# Shaping a nanobody for a Streptomyces carrier domain

A phenylalanine sits just after a pair of glutamates at the end of a helix, an oily ring beside negative charge. It marks the site studied here, on a carrier domain-containing protein from Streptomyces. Every structure and binding outcome below comes from computation, not from measurement.

The target: MIDADRVLFDGVTGAIRKAKQMNGDPGDYEITPASRLDADLAMDSLDHVAMLVAIEEEFGVIASDEDFALGSVTTVADVMDVVRRLTDVPRH

The starting nanobody: QVQLQESGGGLVQAGGSLRLSCAASGRTSSIKVMGWFRQAPGKEREFVATIYLGSGNTYYTDSVKGRFTISRDNAKNTVYLQMNSLKPDDTAVYYCAAAERYLFEVENEELYDYWGQGTQVTVSS

A model of the two together, with the target as the first chain:
Amino acid sequence: MIDADRVLFDGVTGAIRKAKQMNGDPGDYEITPASRLDADLAMDSLDHVAMLVAIEEEFGVIASDEDFALGSVTTVADVMDVVRRLTDVPRH
Amino acid sequence: QVQLQESGGGLVQAGGSLRLSCAASGRTSSIKVMGWFRQAPGKEREFVATIYLGSGNTYYTDSVKGRFTISRDNAKNTVYLQMNSLKPDDTAVYYCAAAERYLFEVENEELYDYWGQGTQVTVSS
């Protein structure tokens, strides 16, 4: 059985790597749910914007800066929680 | 509306290879996931493989892992299933399926929005 959390993790880490690659970083860090976006993955404000765009594109969602507000989204697991919330939004 | 058309099925000897294609037409820009299911005679339809069209991430049922490869050509709105080292147990009607939503339970056929008519694959011993 294919684990839904693995599918989510793969999608989020793919978006993070795409964001860093777009900004010239090869992104060869090991990424885990506990990885901190700024401290472990060296993400800056440009990387955060690129990650938001990559998430919207991959998951087909609309996300805002408030969804990713500092202090509440610091790890990869936190990003996964935001995506889980955004993909559960009713269609109407 | 989206239409899916499979092709590439046929009769092949055990150990052989086939390549299935699934072409999507219509309002294809909203499709996030495409995959393959199969139904052998007297059995329930089962998941085979899926691919996420954006990232290219792929997932396979255990029985085909290492033998089957799913791939995509987004410019043609087409996915492929390369089937190598075929076994008689792979004999089935293969169905292409697609979803407009990003799926997290990829094996659950009820979550797929569109289905092809199926293509027969027969593997003789």

Numbering runs sequentially along each chain, with no antibody scheme. Replaced residues always belong to the nanobody, and the residues they touch belong to the target. Each mutant is built on and compared with the template, the best design so far.

## 1. Position 104

Suppose lysine stands in place of Phe104, a CDR3 ring nestled against the target's Ala4, Val7, Leu8, Phe59 and Thr87. Would the nanobody become a poorer binder?

Yes, a far poorer one, by prediction. Lysine reaches Ala4 and forms a salt bridge with Asp88, while the nanobody's Tyr102 loses its hydrogen bond to Glu58. In this pose, the charge pair apparently cannot repay the lost hydrophobic contact.

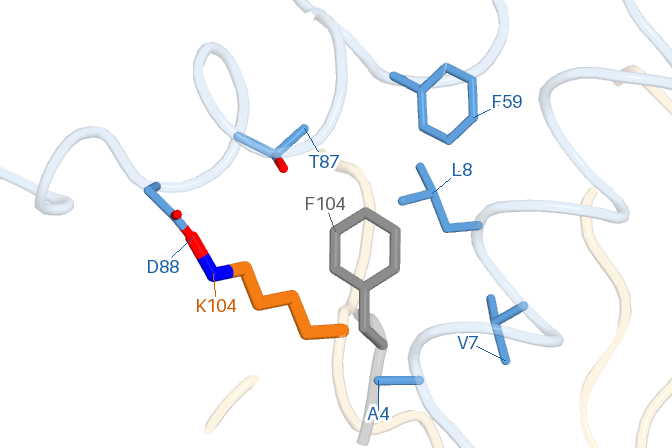
Lysine in place of Phe104 near the target's Ala4, Phe59 and Asp88, with the old side chain gray, the new one orange and target residues blue. Only one of the repeated predictions is pictured each time, with dashes for its possible hydrogen bonds; the text counts only contacts that most of the models share.

## 2. Positions 32, 59 and 107

Take tyrosine in place of Lys32 (CDR1), leucine in place of Tyr59 (CDR2) and valine in place of Glu107 (CDR3). Lys32 hydrogen-bonds to Glu57's backbone; Tyr59 touches Ile2 and Val7 and bonds to Asp10; Glu107 touches Met1 and Ile2, bonding to the latter's backbone. Better binder, worse or equivalent?

Equivalent in the model, so the template stays. Tyrosine rests against Glu58 and Gly60, leucine keeps Ile2, and valine only grazes it. A new bond from the nanobody's Asn57 to Asp10's backbone may help offset the losses.

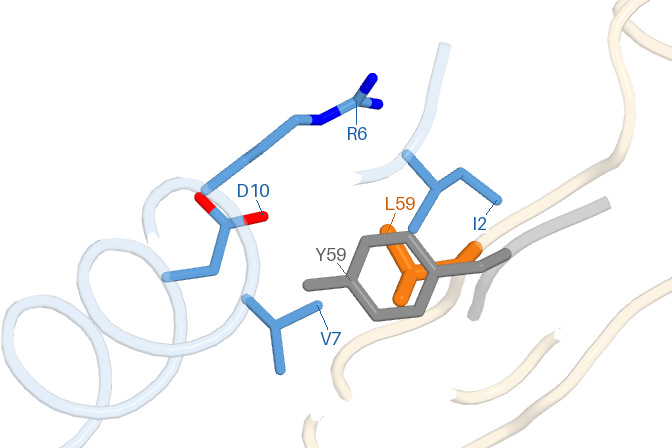
Leucine in place of Tyr59, with the target's Ile2, Val7 and Asp10.

## 3. Positions 32, 101 and 104

Lys32 holds Glu57's backbone, Arg101 in CDR3 leans on Arg91, and Phe104 covers the patch around Leu8. Do isoleucine, glutamate and tyrosine in their respective places weaken binding?

No, predicted binding is about unchanged. Isoleucine skims Glu58 through Gly60, and glutamate finds no lasting partner. Tyrosine retains Ala4, Leu8 and Thr87 and hydrogen-bonds to the last, plausibly preserving much of the ring's role.

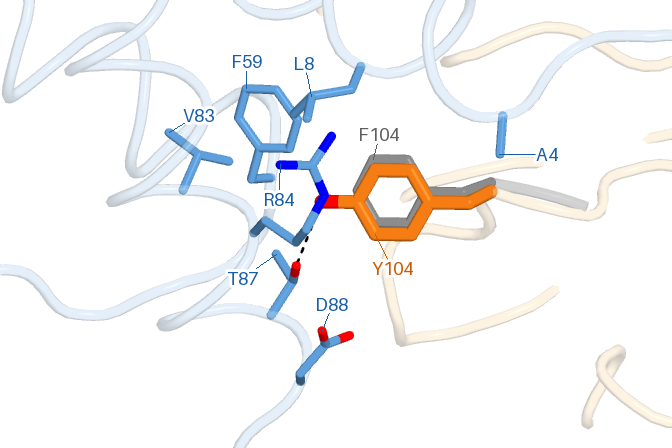
Tyrosine in place of Phe104, with the target's Ala4, Leu8 and Thr87.

## 4. Position 32

Does isoleucine in place of Lys32, giving up the bond to Glu57's backbone, undermine what the template does well?

No, it keeps pace in the prediction, and the starting design remains the template. Isoleucine brushes Glu58, Phe59 and Gly60, so the lysine's bond seems dispensable.

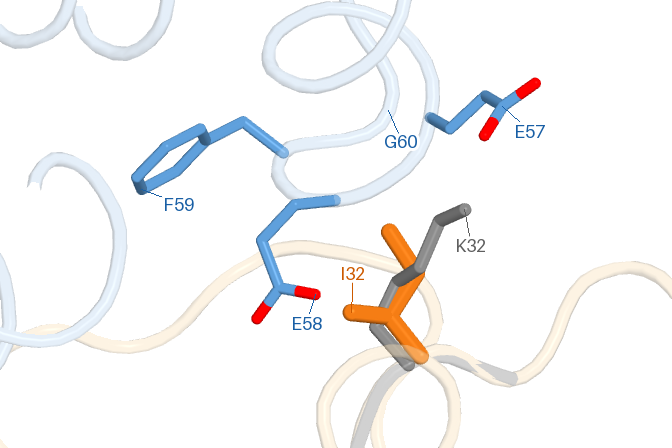
Isoleucine in place of Lys32, beside the target's Glu57 through Gly60.

## 5. Positions 32, 54 and 102

Consider isoleucine in place of Lys32, alanine in place of Gly54 (CDR2) and histidine in place of Tyr102 (CDR3). Lys32 bonds to Glu57, Gly54 grazes Glu58, and Tyr102 lies against Glu58 and Phe59, bonding to the glutamate. Would binding get worse or better?

Better, as modelled, and this becomes the template. The pose shifts: isoleucine settles against Phe59 and Gly60, alanine meets Glu57, and histidine lightly touches Phe59 and Thr87. The nanobody's Tyr52 gains Glu58 and Phe59. A snugger fit around this helix end may explain the gain, but no single replacement can claim it.

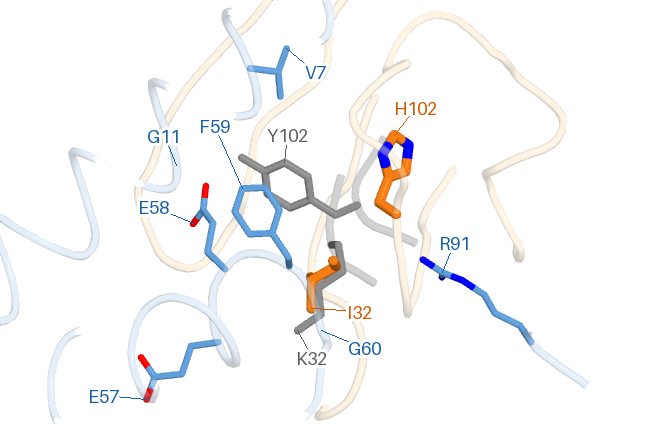
Histidine in place of Tyr102 and isoleucine in place of Lys32, around the target's Glu58, Phe59 and Gly60.

## 6. Position 33

Val33 in CDR1 has no persistent contact with the target. What does alanine in its place do to binding strength?

Predicted strength is essentially unaffected, and valine stays. Alanine makes no lasting contact either, and neighboring contacts shift only a little.

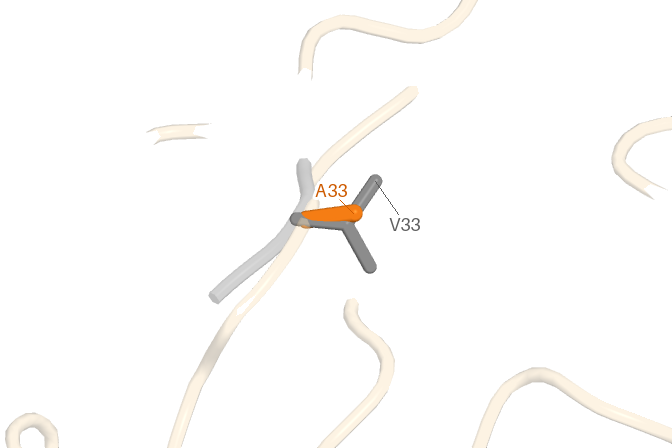
Alanine in place of Val33, with no target residue close enough to draw.

## 7. Positions 52, 101 and 105

Suppose arginine stands in place of Tyr52 (CDR2), leucine in place of Arg101 and tryptophan in place of Glu105 (CDR3). Tyr52 spans Val7, Glu58 and Phe59, Arg101 touches Arg91, and Glu105 grazes Ala4. Would this be a poorer binder?

Yes, a much poorer one is predicted, with no reliable binding arrangement. Losing the tyrosine ring is one suspect, though the replacements cannot be separated.

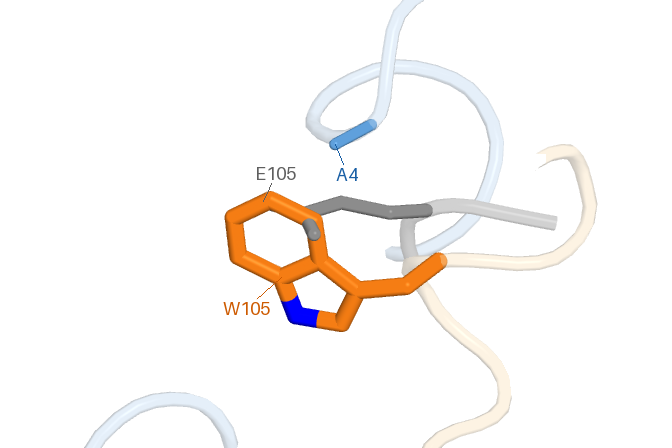
Tryptophan in place of Glu105 near the target's Ala4, overlaid on the template's pose.

## 8. Positions 101, 105 and 107

In CDR3, Arg101 touches Arg91, Glu105 grazes Ala4, and Glu107 holds Met1 and Ile2. With glutamine, leucine and methionine in their respective places, is the binder better, worse or equivalent?

Far worse, by computation. The complex is too uncertain for its contacts to supply a reason.

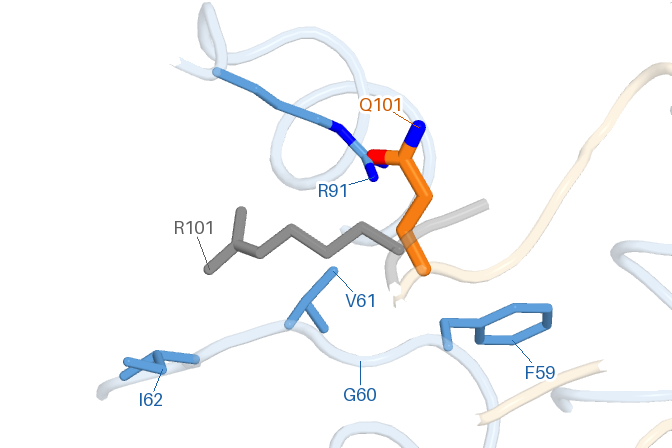
Glutamine in place of Arg101 near the target's Phe59 and Arg91, overlaid on the template's pose.

## 9. Position 104

In the current template, Phe104 contacts Ala4, Val7, Leu8, Phe59, Val83, Arg84 and Thr87. Does lysine in its place make the nanobody a weaker binder?

No, a stronger one is predicted, and lysine is carried forward. It merely brushes Ala4, while the nanobody's Asn57 gains a bond to Asp10's backbone. These contacts do not explain the gain. The same replacement hurts the starting design badly, so its effect seems to depend on the surrounding residues and the shifted pose.

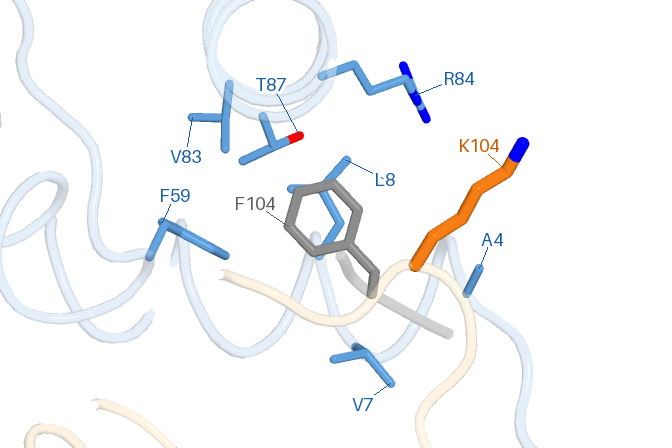
Lysine in place of Phe104, with the target's Ala4, Leu8, Phe59 and Thr87.

## 10. Positions 52, 54 and 106

Tyr52 lies against Val7 and Glu58, Ala54 against Glu57, and Val106 in CDR3 against Ile2 and Val7. Do serine, glycine and isoleucine in their respective places undermine the template?

Yes, severely, in the model. Isoleucine keeps valine's partners, but serine offers only a hydrogen bond to Glu58, and glycine lets go of Glu57. The shrunken CDR2 surface is the likelier cause.

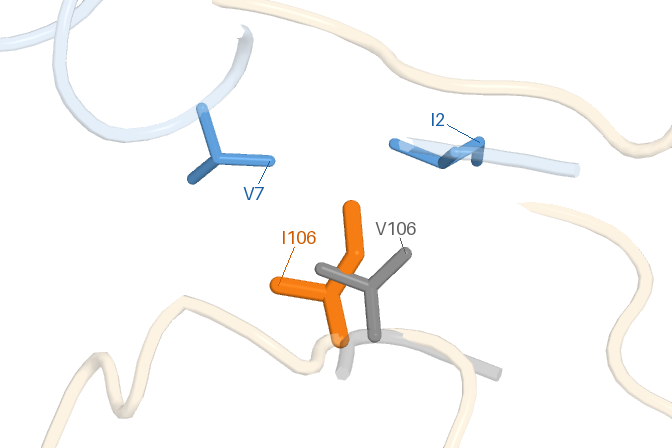
Isoleucine in place of Val106, beside the target's Ile2 and Val7.

## 11. Positions 29, 101, 111 and 112

Consider phenylalanine in place of Ser29 (CDR1) and, in CDR3, leucine in place of Arg101, glycine in place of Leu111 and tryptophan in place of Tyr112. Only Arg101 engages the target, bonding to Val89's backbone close to the like-charged Arg91. Would binding get worse or better?

Better, by prediction, and this becomes the template. Leucine rests against Thr87, while the other new residues make no lasting contact. Relief of charge repulsion is plausible but not isolated, and leucine also appears in mutant 7, which fares badly.

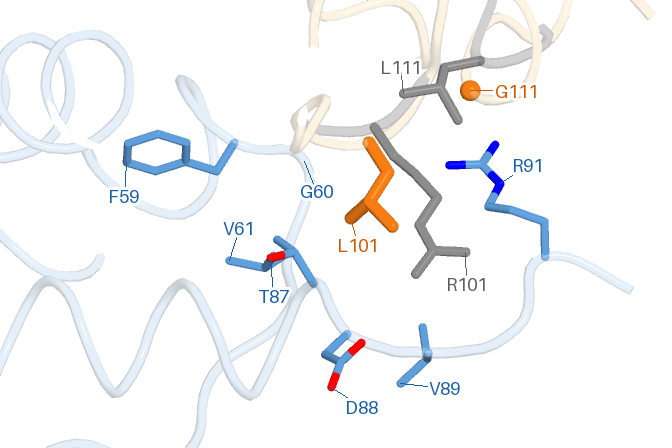
Leucine in place of Arg101 and glycine in place of Leu111, with the target's Thr87, Val89 and Arg91.

## 12. Position 52

Tyr52 bridges Val7 and Glu58. How does asparagine in its place affect binding strength?

Predicted strength drops sharply, and no dependable pose emerges. A short polar side chain probably cannot cover the gap between two helices as the ring does.

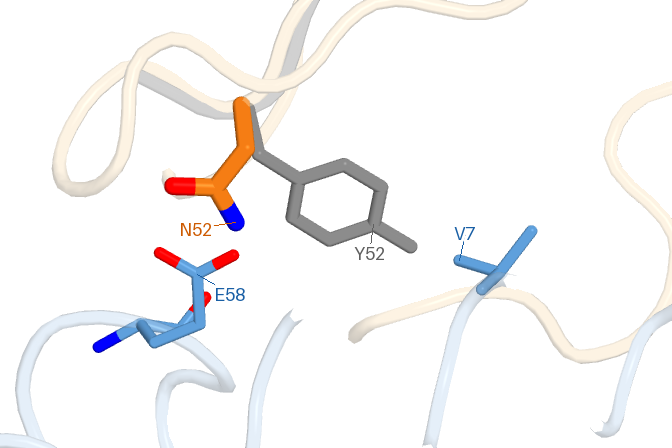
Asparagine in place of Tyr52 near the target's Val7 and Glu58, overlaid on the template's pose.

## 13. Positions 52, 101, 102 and 104

Suppose asparagine stands in place of Tyr52, glutamine in place of Leu101, tyrosine in place of His102 and phenylalanine in place of Lys104. Tyr52 touches Val7 and Glu58, Leu101 touches Thr87, His102 touches Phe59 and Thr87 with a backbone bond to Phe59, and Lys104 skims Ala4, Thr87 and Asp88. Would this be a poorer binder?

Yes, far poorer, as computed. Tyrosine reaches Val7, Glu58 and Phe59, phenylalanine regains Ala4, Leu8 and Thr87, and glutamine grazes Val89 and Arg91. Asparagine holds Glu58 but not Val7, and the nanobody's Ser55 loses its backbone bond to Glu58. The restored rings apparently cannot make up for Tyr52.

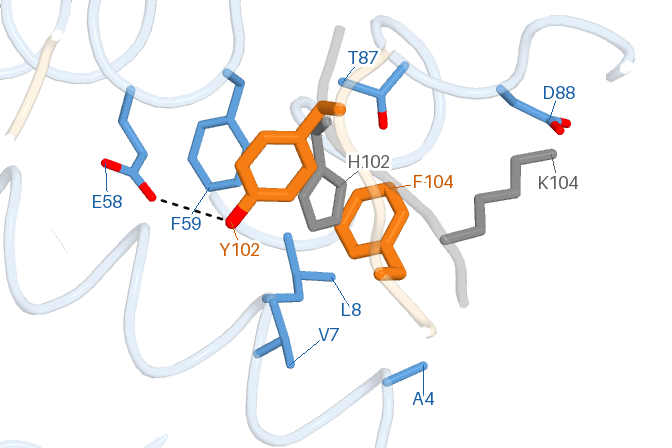
Tyrosine in place of His102 and phenylalanine in place of Lys104, with the target's Leu8, Glu58, Phe59 and Thr87.

## 14. Positions 54, 57, 59 and 104

Take arginine in place of Ala54, histidine in place of Asn57, valine in place of Tyr59 and proline in place of Lys104. Ala54 touches Glu57, Asn57 skims Asp10, Gly11 and Glu58, Tyr59 holds Ile2, Val7 and Asp10, and Lys104 brushes Ala4, Thr87 and Asp88. Better, worse or equivalent?

Much worse in the prediction, with no trustworthy pose. Arginine might crowd the interface or proline distort CDR3, but neither is tested alone.

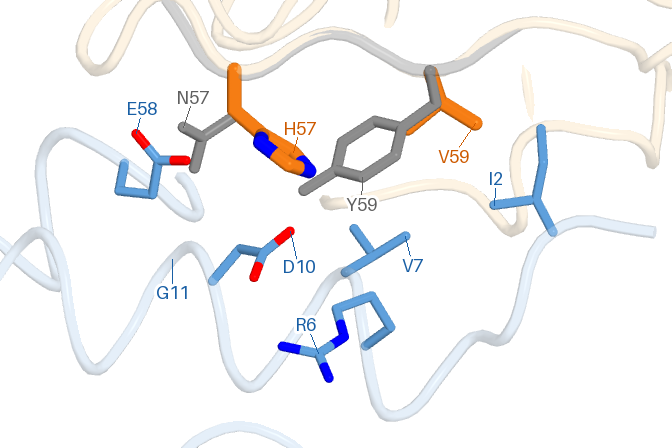
Valine in place of Tyr59 and histidine in place of Asn57 near the target's Val7 and Asp10, overlaid on the template's pose.

## 15. Positions 32, 100, 101 and 106

Ile32 covers Glu58 through Gly60, Glu100 in CDR3 skims Phe59 and Gly60, Leu101 touches Thr87, and Val106 touches Ile2. Do glycine, leucine, tryptophan and tryptophan in their respective places weaken binding?

Yes, greatly, by prediction, leaving the docking uncertain. Stripping one side chain while enlarging others may spoil the fit.

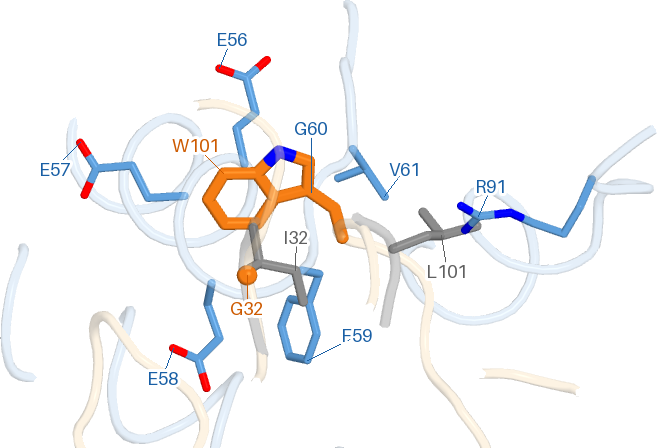
Tryptophan in place of Leu101 and glycine in place of Ile32 near the target's Phe59 and Gly60, overlaid on the template's pose.

## 16. Positions 59, 101, 102 and 107

Tyr59 holds Ile2, Val7 and Asp10, Leu101 touches Thr87, His102 meets Phe59 and Thr87, and Glu107 bonds to Ile2's backbone. Do lysine, serine, glutamine and leucine in their respective places undermine the template?

Yes, heavily, in the model, which finds no convincing pose. Several anchors change together, so the blame cannot be assigned.

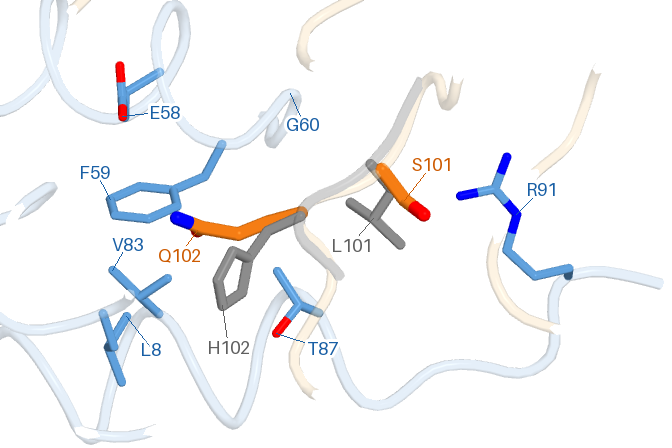
Glutamine in place of His102 and serine in place of Leu101 near the target's Phe59 and Thr87, overlaid on the template's pose.

## 17. Position 59

The nanobody's Tyr59 lies against Ile2 and Val7 and hydrogen-bonds to Asp10. Would arginine in its place make binding worse or better?

Far worse, as predicted, with no settled pose. Arginine could in principle pair with Asp10, but likely suits the oily Ile2 and Val7 poorly and may be repelled by the target's nearby Arg6.

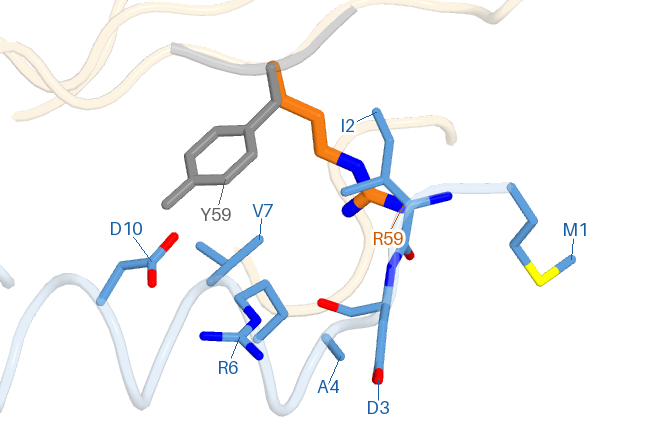
Arginine in place of Tyr59 near the target's Ile2, Arg6, Val7 and Asp10, overlaid on the template's pose.

## 18. Positions 52, 59, 101 and 113

Consider glycine in place of Tyr52, phenylalanine in place of Tyr59, valine in place of Leu101 and arginine in place of Asp113 (CDR3). The tyrosines share Val7 and otherwise hold Glu58, Ile2 and Asp10; Leu101 touches Thr87; Asp113 has no lasting partner. What happens to binding strength?

Computed strength falls steeply, and the pose is unreliable. Losing Tyr52 could suffice, judging from mutant 12.

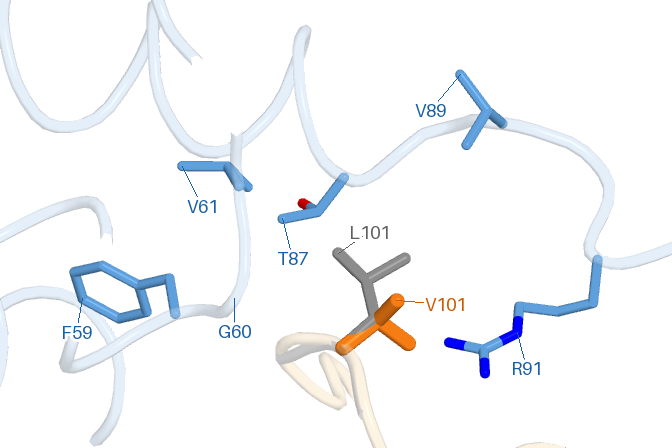
Valine in place of Leu101 near the target's Thr87 and Arg91, overlaid on the template's pose.

## 19. Position 55

Suppose aspartate stands in place of Ser55, a CDR2 residue that hydrogen-bonds to Glu58 through both backbone and side chain. Would the nanobody become a poorer binder?

Yes, a far poorer one is expected, with no credible pose. Aspartate removes a hydrogen-bond donor and probably sets negative charge against Glu58.

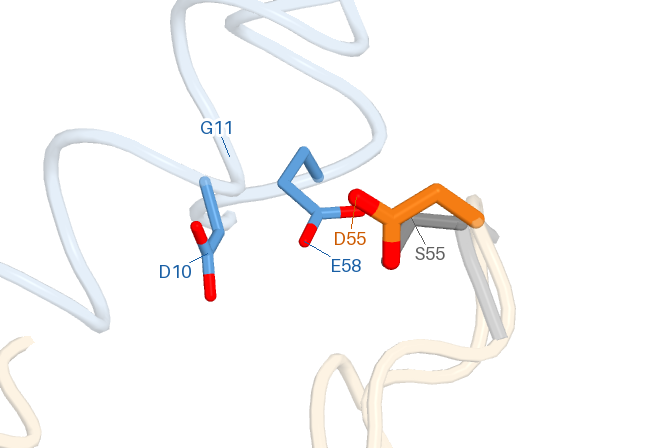
Aspartate in place of Ser55 near the target's Asp10 and Glu58, overlaid on the template's pose.

## What this target wants

The best design is mutant 11, predicted to bind far better than the start, with a confidently modelled interface. It carries Phe29, Ile32, Ala54, Leu101, His102, Lys104, Gly111 and Trp112.

Its sequence: QVQLQESGGGLVQAGGSLRLSCAASGRTFSIIVMGWFRQAPGKEREFVATIYLASGNTYYTDSVKGRFTISRDNAKNTVYLQMNSLKPDDTAVYYCAAAELHLKEVENEEGWDYWGQGTQVTVSS

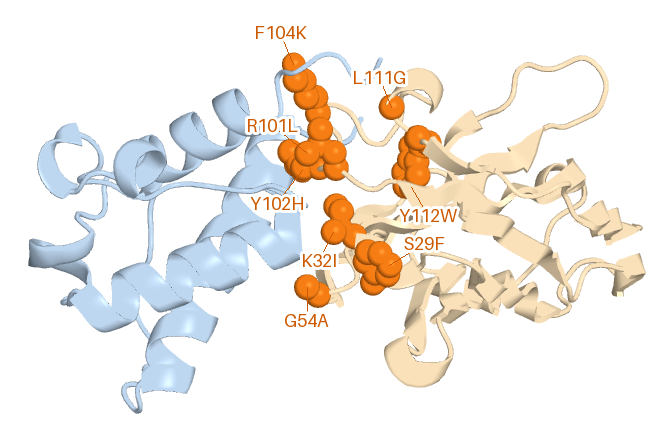
The final complex, with the target pale blue, the nanobody pale orange and side chains that differ from the start as orange spheres.

Around the target's Glu58, the predictions favor a small, neutral hydrogen-bond donor at nanobody position 55 and a tyrosine at 52 that also reaches Val7. The target's Ile2 and Val7 suit hydrophobic cover: the nanobody's Phe47, Tyr59 and Val106 gather at Ile2, while Glu107 bonds to its backbone. Along the target's Glu57 through Gly60 and at Thr87, the favored set is Ile32, Ala54, His102 and Leu101, though their individual contributions are unresolved.

The predictions argue against shrinking the nanobody's Tyr52, putting positive charge at its position 59, or facing the target's Glu58 with an acid. Position 104 depends on context, favoring a ring in the starting pose and lysine after the shift, so a replacement needs judging again whenever the pose moves.